The target is an archaeal coenzyme Q-binding protein COQ10 START domain-containing protein.

Target sequence: MAVYERTTRVRAPFEEVWEFHATTDGLVALTPNWLGLKVEEVTGPDGEPDPAELVEGSEIQLSLRPFGVGPRRRTKSVIVERREQDGTAFFRDRMVEGPFSEWLHTHAFYAGEDDTIVRDRVEYELPGGAPGRLAARAMVVGMAPMFRYRHRRTRELLED

Starting binder sequence: MEKPEIKVDIDEDGDFVIIPFNTTDPEYLEKYREASKKATGLNIPPLKIDGHAYYVILKDYLDEFLKEI

Folding the sequences together gives this model.
């Protein structure tokens, strides 16, 4: 099991930051262009198409074609937990179809006075035993630019 | 009280500390929430996941937080 984590400060109100991250548009806006992201299908927990908000049980089918090279790779993720408390919130998604044998992404949000602390944590594993574990450790180096972009874009889009 | 496992996370806008603690004891929940309030000036609940709680604060508040726990 490999872990990647990154924390940033967004100078925007908690409610605004939290609501932005609850949408498909937020997901697309926070993904680097070089990943070639395409949203294939989004359904709510009862199969409702194109929900306005990604709640617990929502399913998200994506595809990626990094650098425009090779075949397009499809994934399916599910929002497995979504919790709010006054001033903190998180949601978690798990990849149920895709290249990872484990993928649990926790998106955490902590209110400040006029800002929000945003923390991303990914617990992941690749198939293939010991070689897969080694590859997952090396993948941490590749994860950093993705989340650095994600956090920078969050600040760009939401800060005044 | 056992020492928390403090992790430092660095960003362009500041350094953060992640302070995990056990959520099964109401005394620890109250103590950590009071410490967070005194250090940051905000009465914000900890993030709770899988029976663990976390405070994430700017590193500048760490010393004051630790005085209170």
């Amino acid at each position: 099991m490999a872990v990647y984590e990154r924390t940033t400060r967004v100078r925007a109100p908690f409610e605004e930051v939290w609501e932005f991250h609850a949408t498909t548009d937020g997901l697309v806006a926070l993904t680097p262009n070089w990943l070639g992201l395409k949203v294939e299908e989004v359904t709510g927990p009862d199969g409702e198409p194109d929900p306005a908000e990604l709640v617990e049980g929502s399913e998200i089918q994506l595809s990626l074609r990094p650098f425009g090279v090779g075949p397009r790779r499809r994934t399916k993720s599910v929002i497995v937990e979504r919790r709010e408390q006054d001033g903190t919130a998180f949601f978690r998604d798990r990849m149920v179809e895709g290249p990872f044998s484990e993928w649990l992404h926790t998106h955490a949000f902590y209110a400040g006075e006029d800002d929000t602390i945003v923390r991303d944590r990914v617990e992941y594993e690749l198939p293939g035993g010991a070689p897969g574990r080694l590859a997952a450790r090396a993948m941490v180096v590749g994860m950093a630019p993705m989340f650095r972009y994600r956090h920078r874009r969050t600040r760009e889009l939401l800060e005044d | 009280m056992e020492k928390p496992e403090i992790k430092v996370d660095i960003d362009e806008d500041g350094d953060f500390v992640i302070i995990p603690f056990n959520t099964t004891d109401p005394e620890y929940l109250e103590k950590y929430r009071e410490a967070s309030k005194k250090a940051t000036g905000l009465n914000i609940p900890p993030l709770k996941i899988d029976g663990h709680a976390y405070y994430v604060i700017l590193k500048d508040y760490l010393d004051e937080f630790l005085k209170e726990i």

Every structure and outcome here is a model's prediction, and none has been checked by experiment.

## Trial 1: Lys48

Q: What happens on changing Lys48 to Pro, in the binder's third strand?

A: The modelled interface deteriorates sharply. Lys48 only grazes target Phe90, and the variant cannot be placed reliably, so contacts do not explain the loss. The starting design remains the parent, the best design so far.

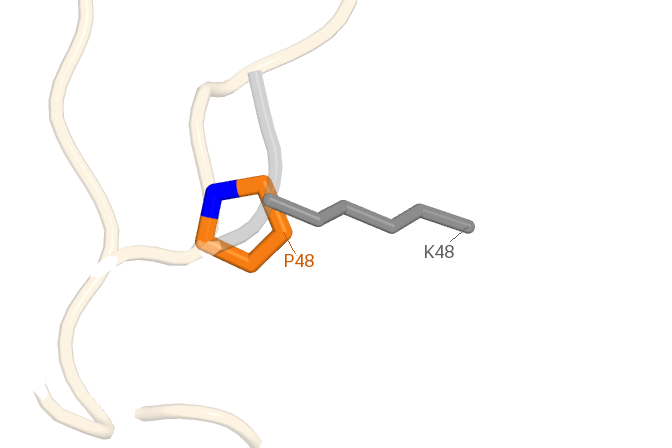
Lys48 to Pro, with the old side chain gray and the new orange; target residues, blue in close-ups, are too distant to appear. In every panel, a dashed line is a polar contact in that particular model; the text goes by what most predictions agree on, which may be fewer bonds.

## Trial 2: Tyr54

Q: How does Tyr54 to Phe fare in the binder's fourth strand?

A: It gives a far poorer predicted binder. Tyr54 brushes target Tyr110, and the variant has no dependable placement. The missing hydroxyl may matter, though the contacts do not show why.

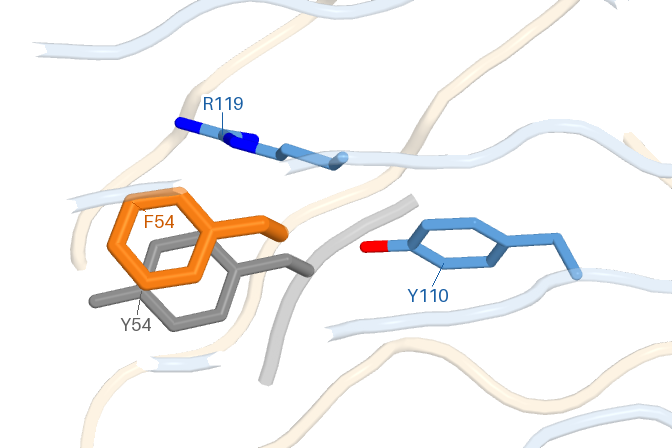
Tyr54 to Phe, with target Tyr110 and Arg119.

## Trial 3: Asp9 and Asp11

Q: What follows from Asp9 to Gly in the binder's first strand, together with Asp11 to Leu in the next loop?

A: The pair is predicted to weaken binding greatly. Asp9 lightly touches target Glu5, while Asp11 skims target Arg6 and Thr7. The variant's position is uncertain, and neither substitution can be blamed alone.

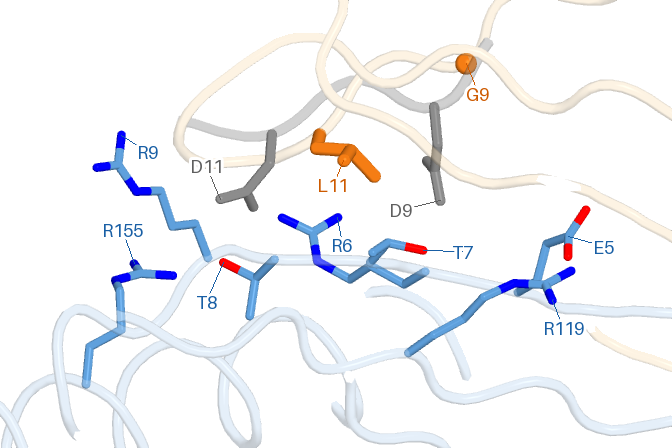
Asp9 to Gly and Asp11 to Leu, with target residues including Glu5, Arg6 and Thr7.

## Trial 4: Pro45

Q: What does Pro45 to Val do in a binder loop?

A: It makes a poorer predicted binder. Pro45 rests against target Gly87 and Thr88, whereas the variant finds no convincing fit. Proline's ring may hold the loop in a suitable shape.

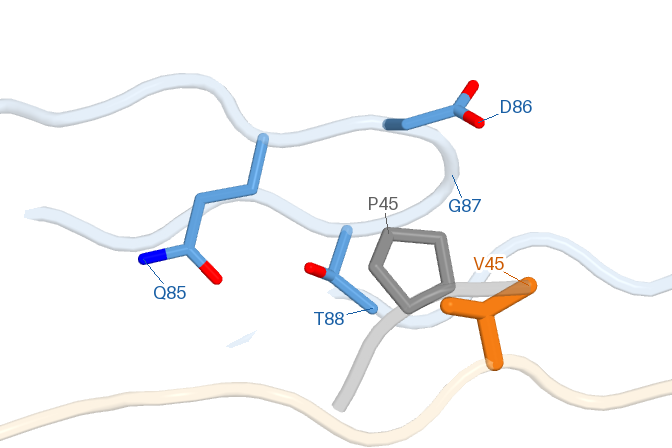
Pro45 to Val, with target Gln85, Asp86, Gly87 and Thr88.

## Trial 5: Leu58

Q: How does Leu58 to Asp fare in the binder's fourth strand?

A: The modelled interface improves greatly, and this variant becomes the parent. Leu58 only grazes target Arg9. A negative charge plausibly suits that positive neighbour better, although Asp58 makes no consistent target contact in this model.

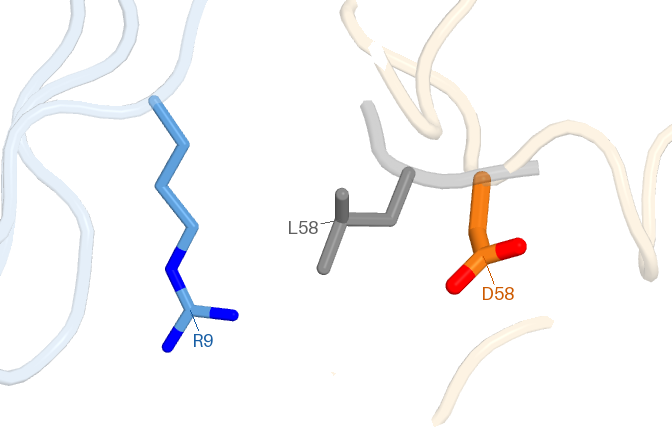
Leu58 to Asp, with target Arg9.

## Trial 6: Asp9 and Lys48

Q: What happens when the binder combines Asp9 to Glu with Lys48 to Pro?

A: The result is a far poorer predicted binder. In this parent, Asp9 forms a salt bridge with target Arg119 while lying near the like-charged target Glu5. Lys48 leans on target Gln85 and makes a backbone hydrogen bond to it. The variant cannot be placed reliably, and the substitutions' effects cannot be separated.

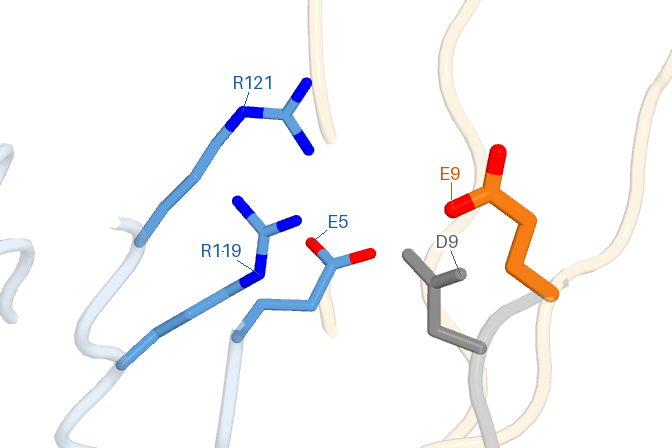
Asp9 to Glu, with target Glu5, Arg119 and Arg121.

## Trial 7: Pro20 and Tyr61

Q: What follows from Pro20 to Glu in the binder's second strand, together with Tyr61 to Lys in its second helix?

A: The pair is predicted to strengthen binding, and both join the parent. Neither position touches the target consistently before or after, so contacts offer no explanation. Replacing proline restores a backbone NH that could steady the strand, but either substitution might be responsible.

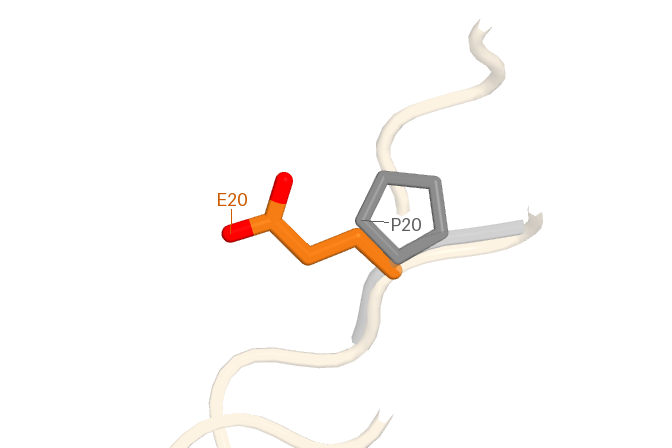
Pro20 to Glu, with no target residue near enough to show.

## Trial 8: Asp13 and Ile49

Q: How does the binder respond to Asp13 to Tyr in a loop, plus Ile49 to Tyr in the third strand?

A: The modelled interface deteriorates greatly. Position 13 trades a salt bridge with target Arg148 for packing against target Arg6. Position 49 keeps target Phe90 and also reaches target Arg92 and Thr106. The lost charge, the added bulk or both may outweigh this wider contact.

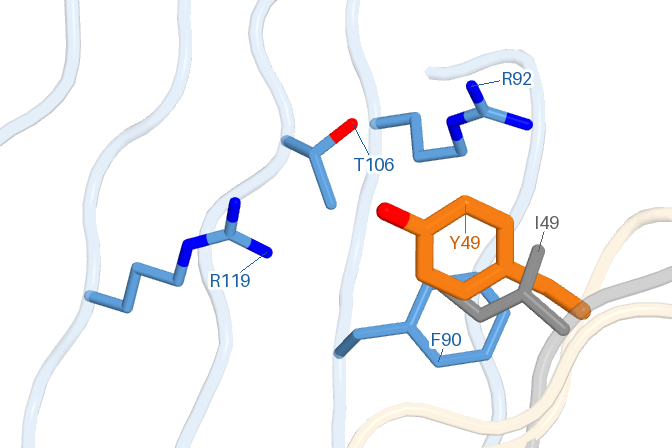
Ile49 to Tyr, with target Phe90, Arg92, Thr106 and Arg119.

## Trial 9: Lys48

Q: What does Lys48 to Pro do in the current parent?

A: It gives a better predicted binder and is carried forward. Pro48 still lies against target Gln85, though without lysine's backbone hydrogen bond. Elsewhere, binder Glu12 gains a salt bridge with target Arg6, Leu42 meets target Gly112, and Ile44 leaves target Tyr110 for Gly87. Binder Asp9 escapes the like charge of target Glu5, while Asp11 loses a hydrogen bond to the backbone of target Thr7.

The same substitution fares badly in trial 1, so proline's rigidity seems to help only in a suitable background, here one with Glu20, Asp58 and Lys61.

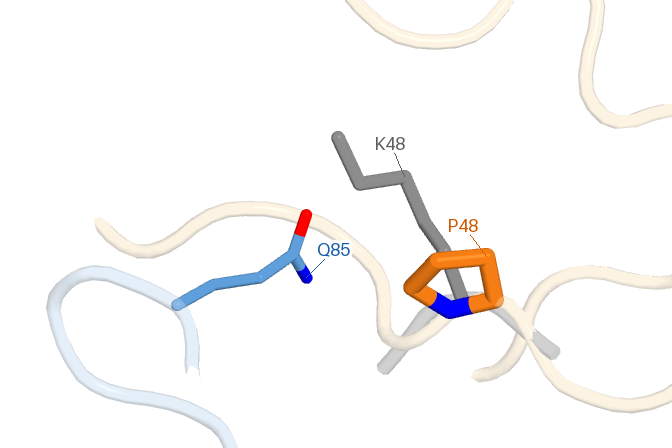
Lys48 to Pro, with target Gln85.

## Trial 10: Ile44

Q: What is the effect of Ile44 to Trp in a binder loop?

A: Binding is predicted to weaken. Ile44 nestles against target Gly87, Thr88 and Ala111. Tryptophan exchanges Thr88 for Asp86 and hydrogen-bonds to the Ala111 backbone. However, binder Pro45 loses its packing against target Gln85 and Asp86 and its backbone hydrogen bond to Thr88, suggesting that the large ring displaces the loop.

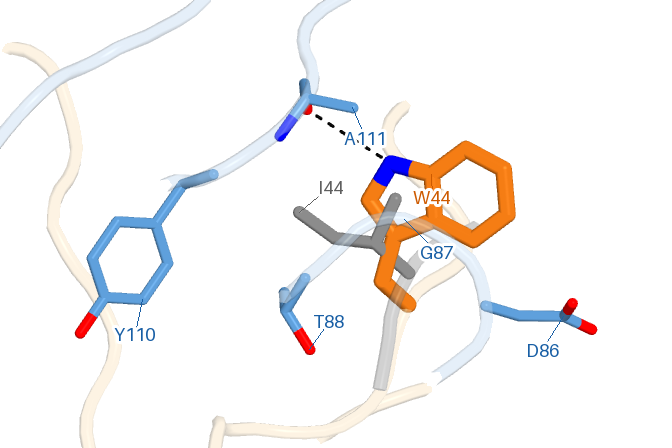
Ile44 to Trp, with target Asp86, Gly87, Thr88, Tyr110 and Ala111.

## Trial 11: Glu12

Q: How does Glu12 to Ala fare in the loop after the binder's first strand?

A: Predicted binding is about the same, and the parent stays. Glu12 hydrogen-bonds to target Tyr4 and forms salt bridges with target Arg6 and Arg148, whereas alanine merely brushes target Glu5 and Arg6. Those polar bonds may add little overall, perhaps because water competes for them.

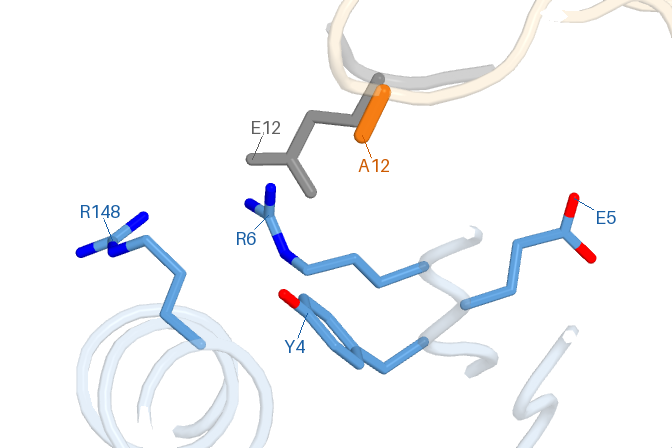
Glu12 to Ala, with target Tyr4, Glu5, Arg6 and Arg148.

## Trial 12: Glu12

Q: And what about Glu12 to Arg at the same binder position?

A: This is a far poorer predicted binder. Arg12 holds no lasting target contact, and binder Ile44 loses target Thr88 and Ala111. Since alanine is tolerated, the likely problem is repulsion from target Arg6 and Arg148, rather than the missing salt bridges.

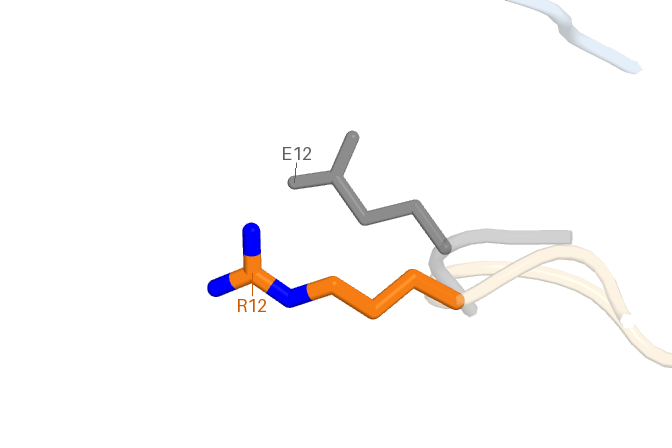
Glu12 to Arg, with the old binder overlaid on the new pose and no target residue near enough to show.

## Trial 13: Leu47

Q: What does Leu47 to Ile do in the binder's third strand?

A: The modelled interface holds roughly level, and the parent keeps leucine. Isoleucine loses target Ala89 but retains Thr88, Phe90, Ala108 and Tyr110. Binder Ile44 shifts from target Ala111 to Tyr110, Pro48 shifts from target Gln85 to Arg83, and Tyr54 gains a backbone hydrogen bond to target Tyr110. This largely nonpolar patch apparently accepts either shape.

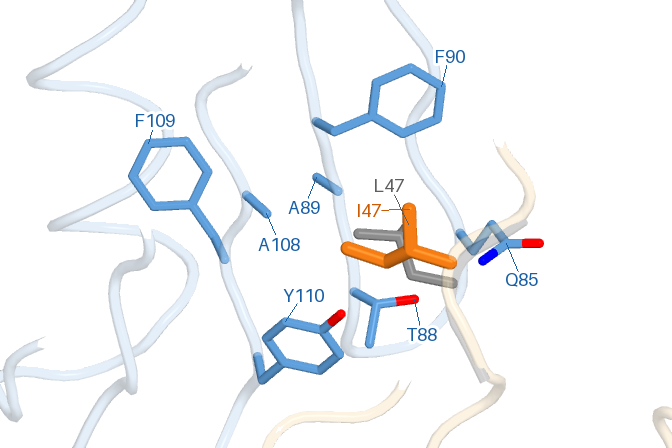
Leu47 to Ile, with target residues including Thr88, Ala89, Phe90, Ala108 and Tyr110.

## Trial 14: Asp11

Q: What is the effect of Asp11 to Thr in a binder loop?

A: Predicted binding hardly changes, so the parent stays. Threonine sits against target Thr7, which aspartate only skims, while binder Glu12 loses its bonds to target Tyr4, Arg6 and Arg148. As in trial 11, those bonds appear dispensable.

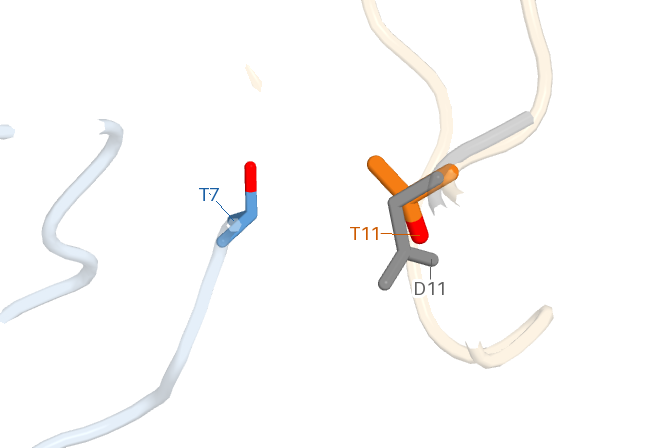
Asp11 to Thr, with target Thr7.

## Trial 15: Pro48

Q: How does Pro48 to Ile fare in the binder's third strand?

A: It is predicted to weaken binding greatly. Isoleucine gives up target Gln85 and only grazes target Phe90. Binder Asp15 gains a salt bridge with target Arg9 and Tyr54 settles against target Tyr110, but Glu12 loses its polar bonds. That loss is tolerated elsewhere, so proline's shape or its Gln85 contact probably matters more in this parent.

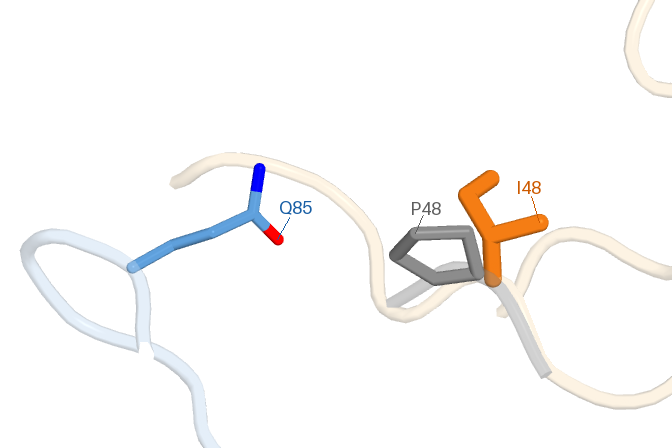
Pro48 to Ile, with target Gln85.

## Trial 16: Asp50

Q: What follows from Asp50 to Tyr in a binder loop?

A: The modelled interface deteriorates sharply. Asp50 forms a salt bridge with target Arg92, despite the nearby negative charge of target Glu81, while tyrosine simply rests against Arg92. Binder Pro46 loses its backbone hydrogen bond to target Gln85, Leu47 loses target Thr88, and Pro48 loses Gln85. The salt bridge may help anchor this whole segment.

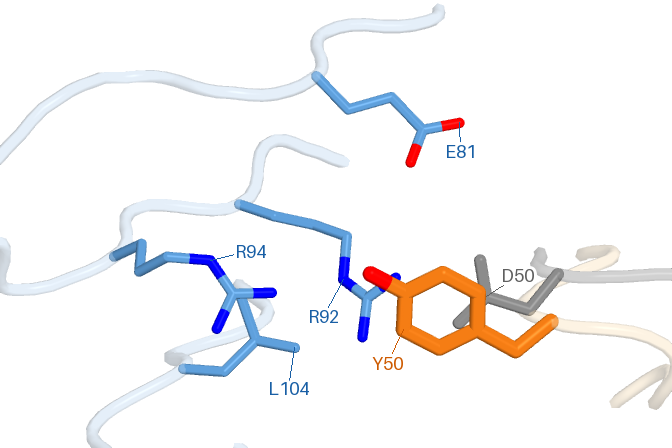
Asp50 to Tyr, with target Glu81, Arg92, Arg94 and Leu104.

## What the predictions favor

The best design comes from trial 9 and carries Pro20 to Glu, Lys48 to Pro, Leu58 to Asp and Tyr61 to Lys. It is a far better predicted binder than the start, with a confidently modelled interface.

Final binder sequence: MEKPEIKVDIDEDGDFVIIEFNTTDPEYLEKYREASKKATGLNIPPLPIDGHAYYVIDKDKLDEFLKEI

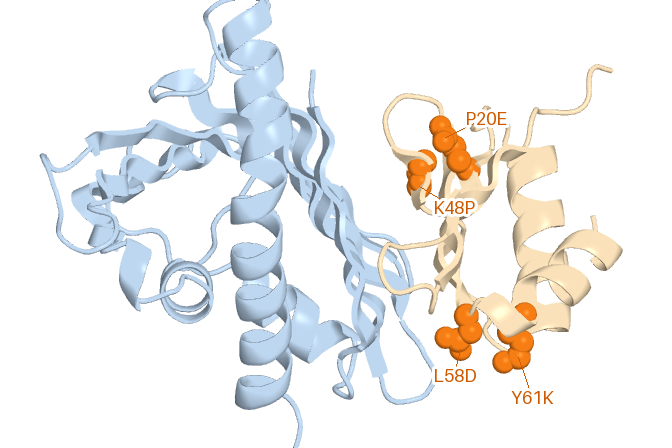
The final complex, with the target pale blue, the binder pale orange and side chains that differ from the start as orange spheres.

The predictions favor nonpolar side chains against the target's strands. Binder Leu47, or isoleucine in its place, covers the patch around target Phe90 and Tyr110. Ile49 meets target Phe90, Phe16 and Val56 share target Ile117, and Ile18 lies against target Arg119. Against the target's loops sit binder Leu42, Ile44, Pro45, Pro46 and Pro48, although the benefit of Pro48 depends on the rest of the sequence.

Around this packing, the models favor acidic residues facing target arginines. In the final design, Asp50 pairs with target Arg92, Asp58 with Arg9, Asp13 with Arg6, and Glu12 with Arg6 and Arg148, though alanine also serves at position 12. The predictions argue against arginine at binder position 12, bulky aromatics at 44 or 50, valine at 45, isoleucine at 48 and, at least in the starting design, phenylalanine at 54.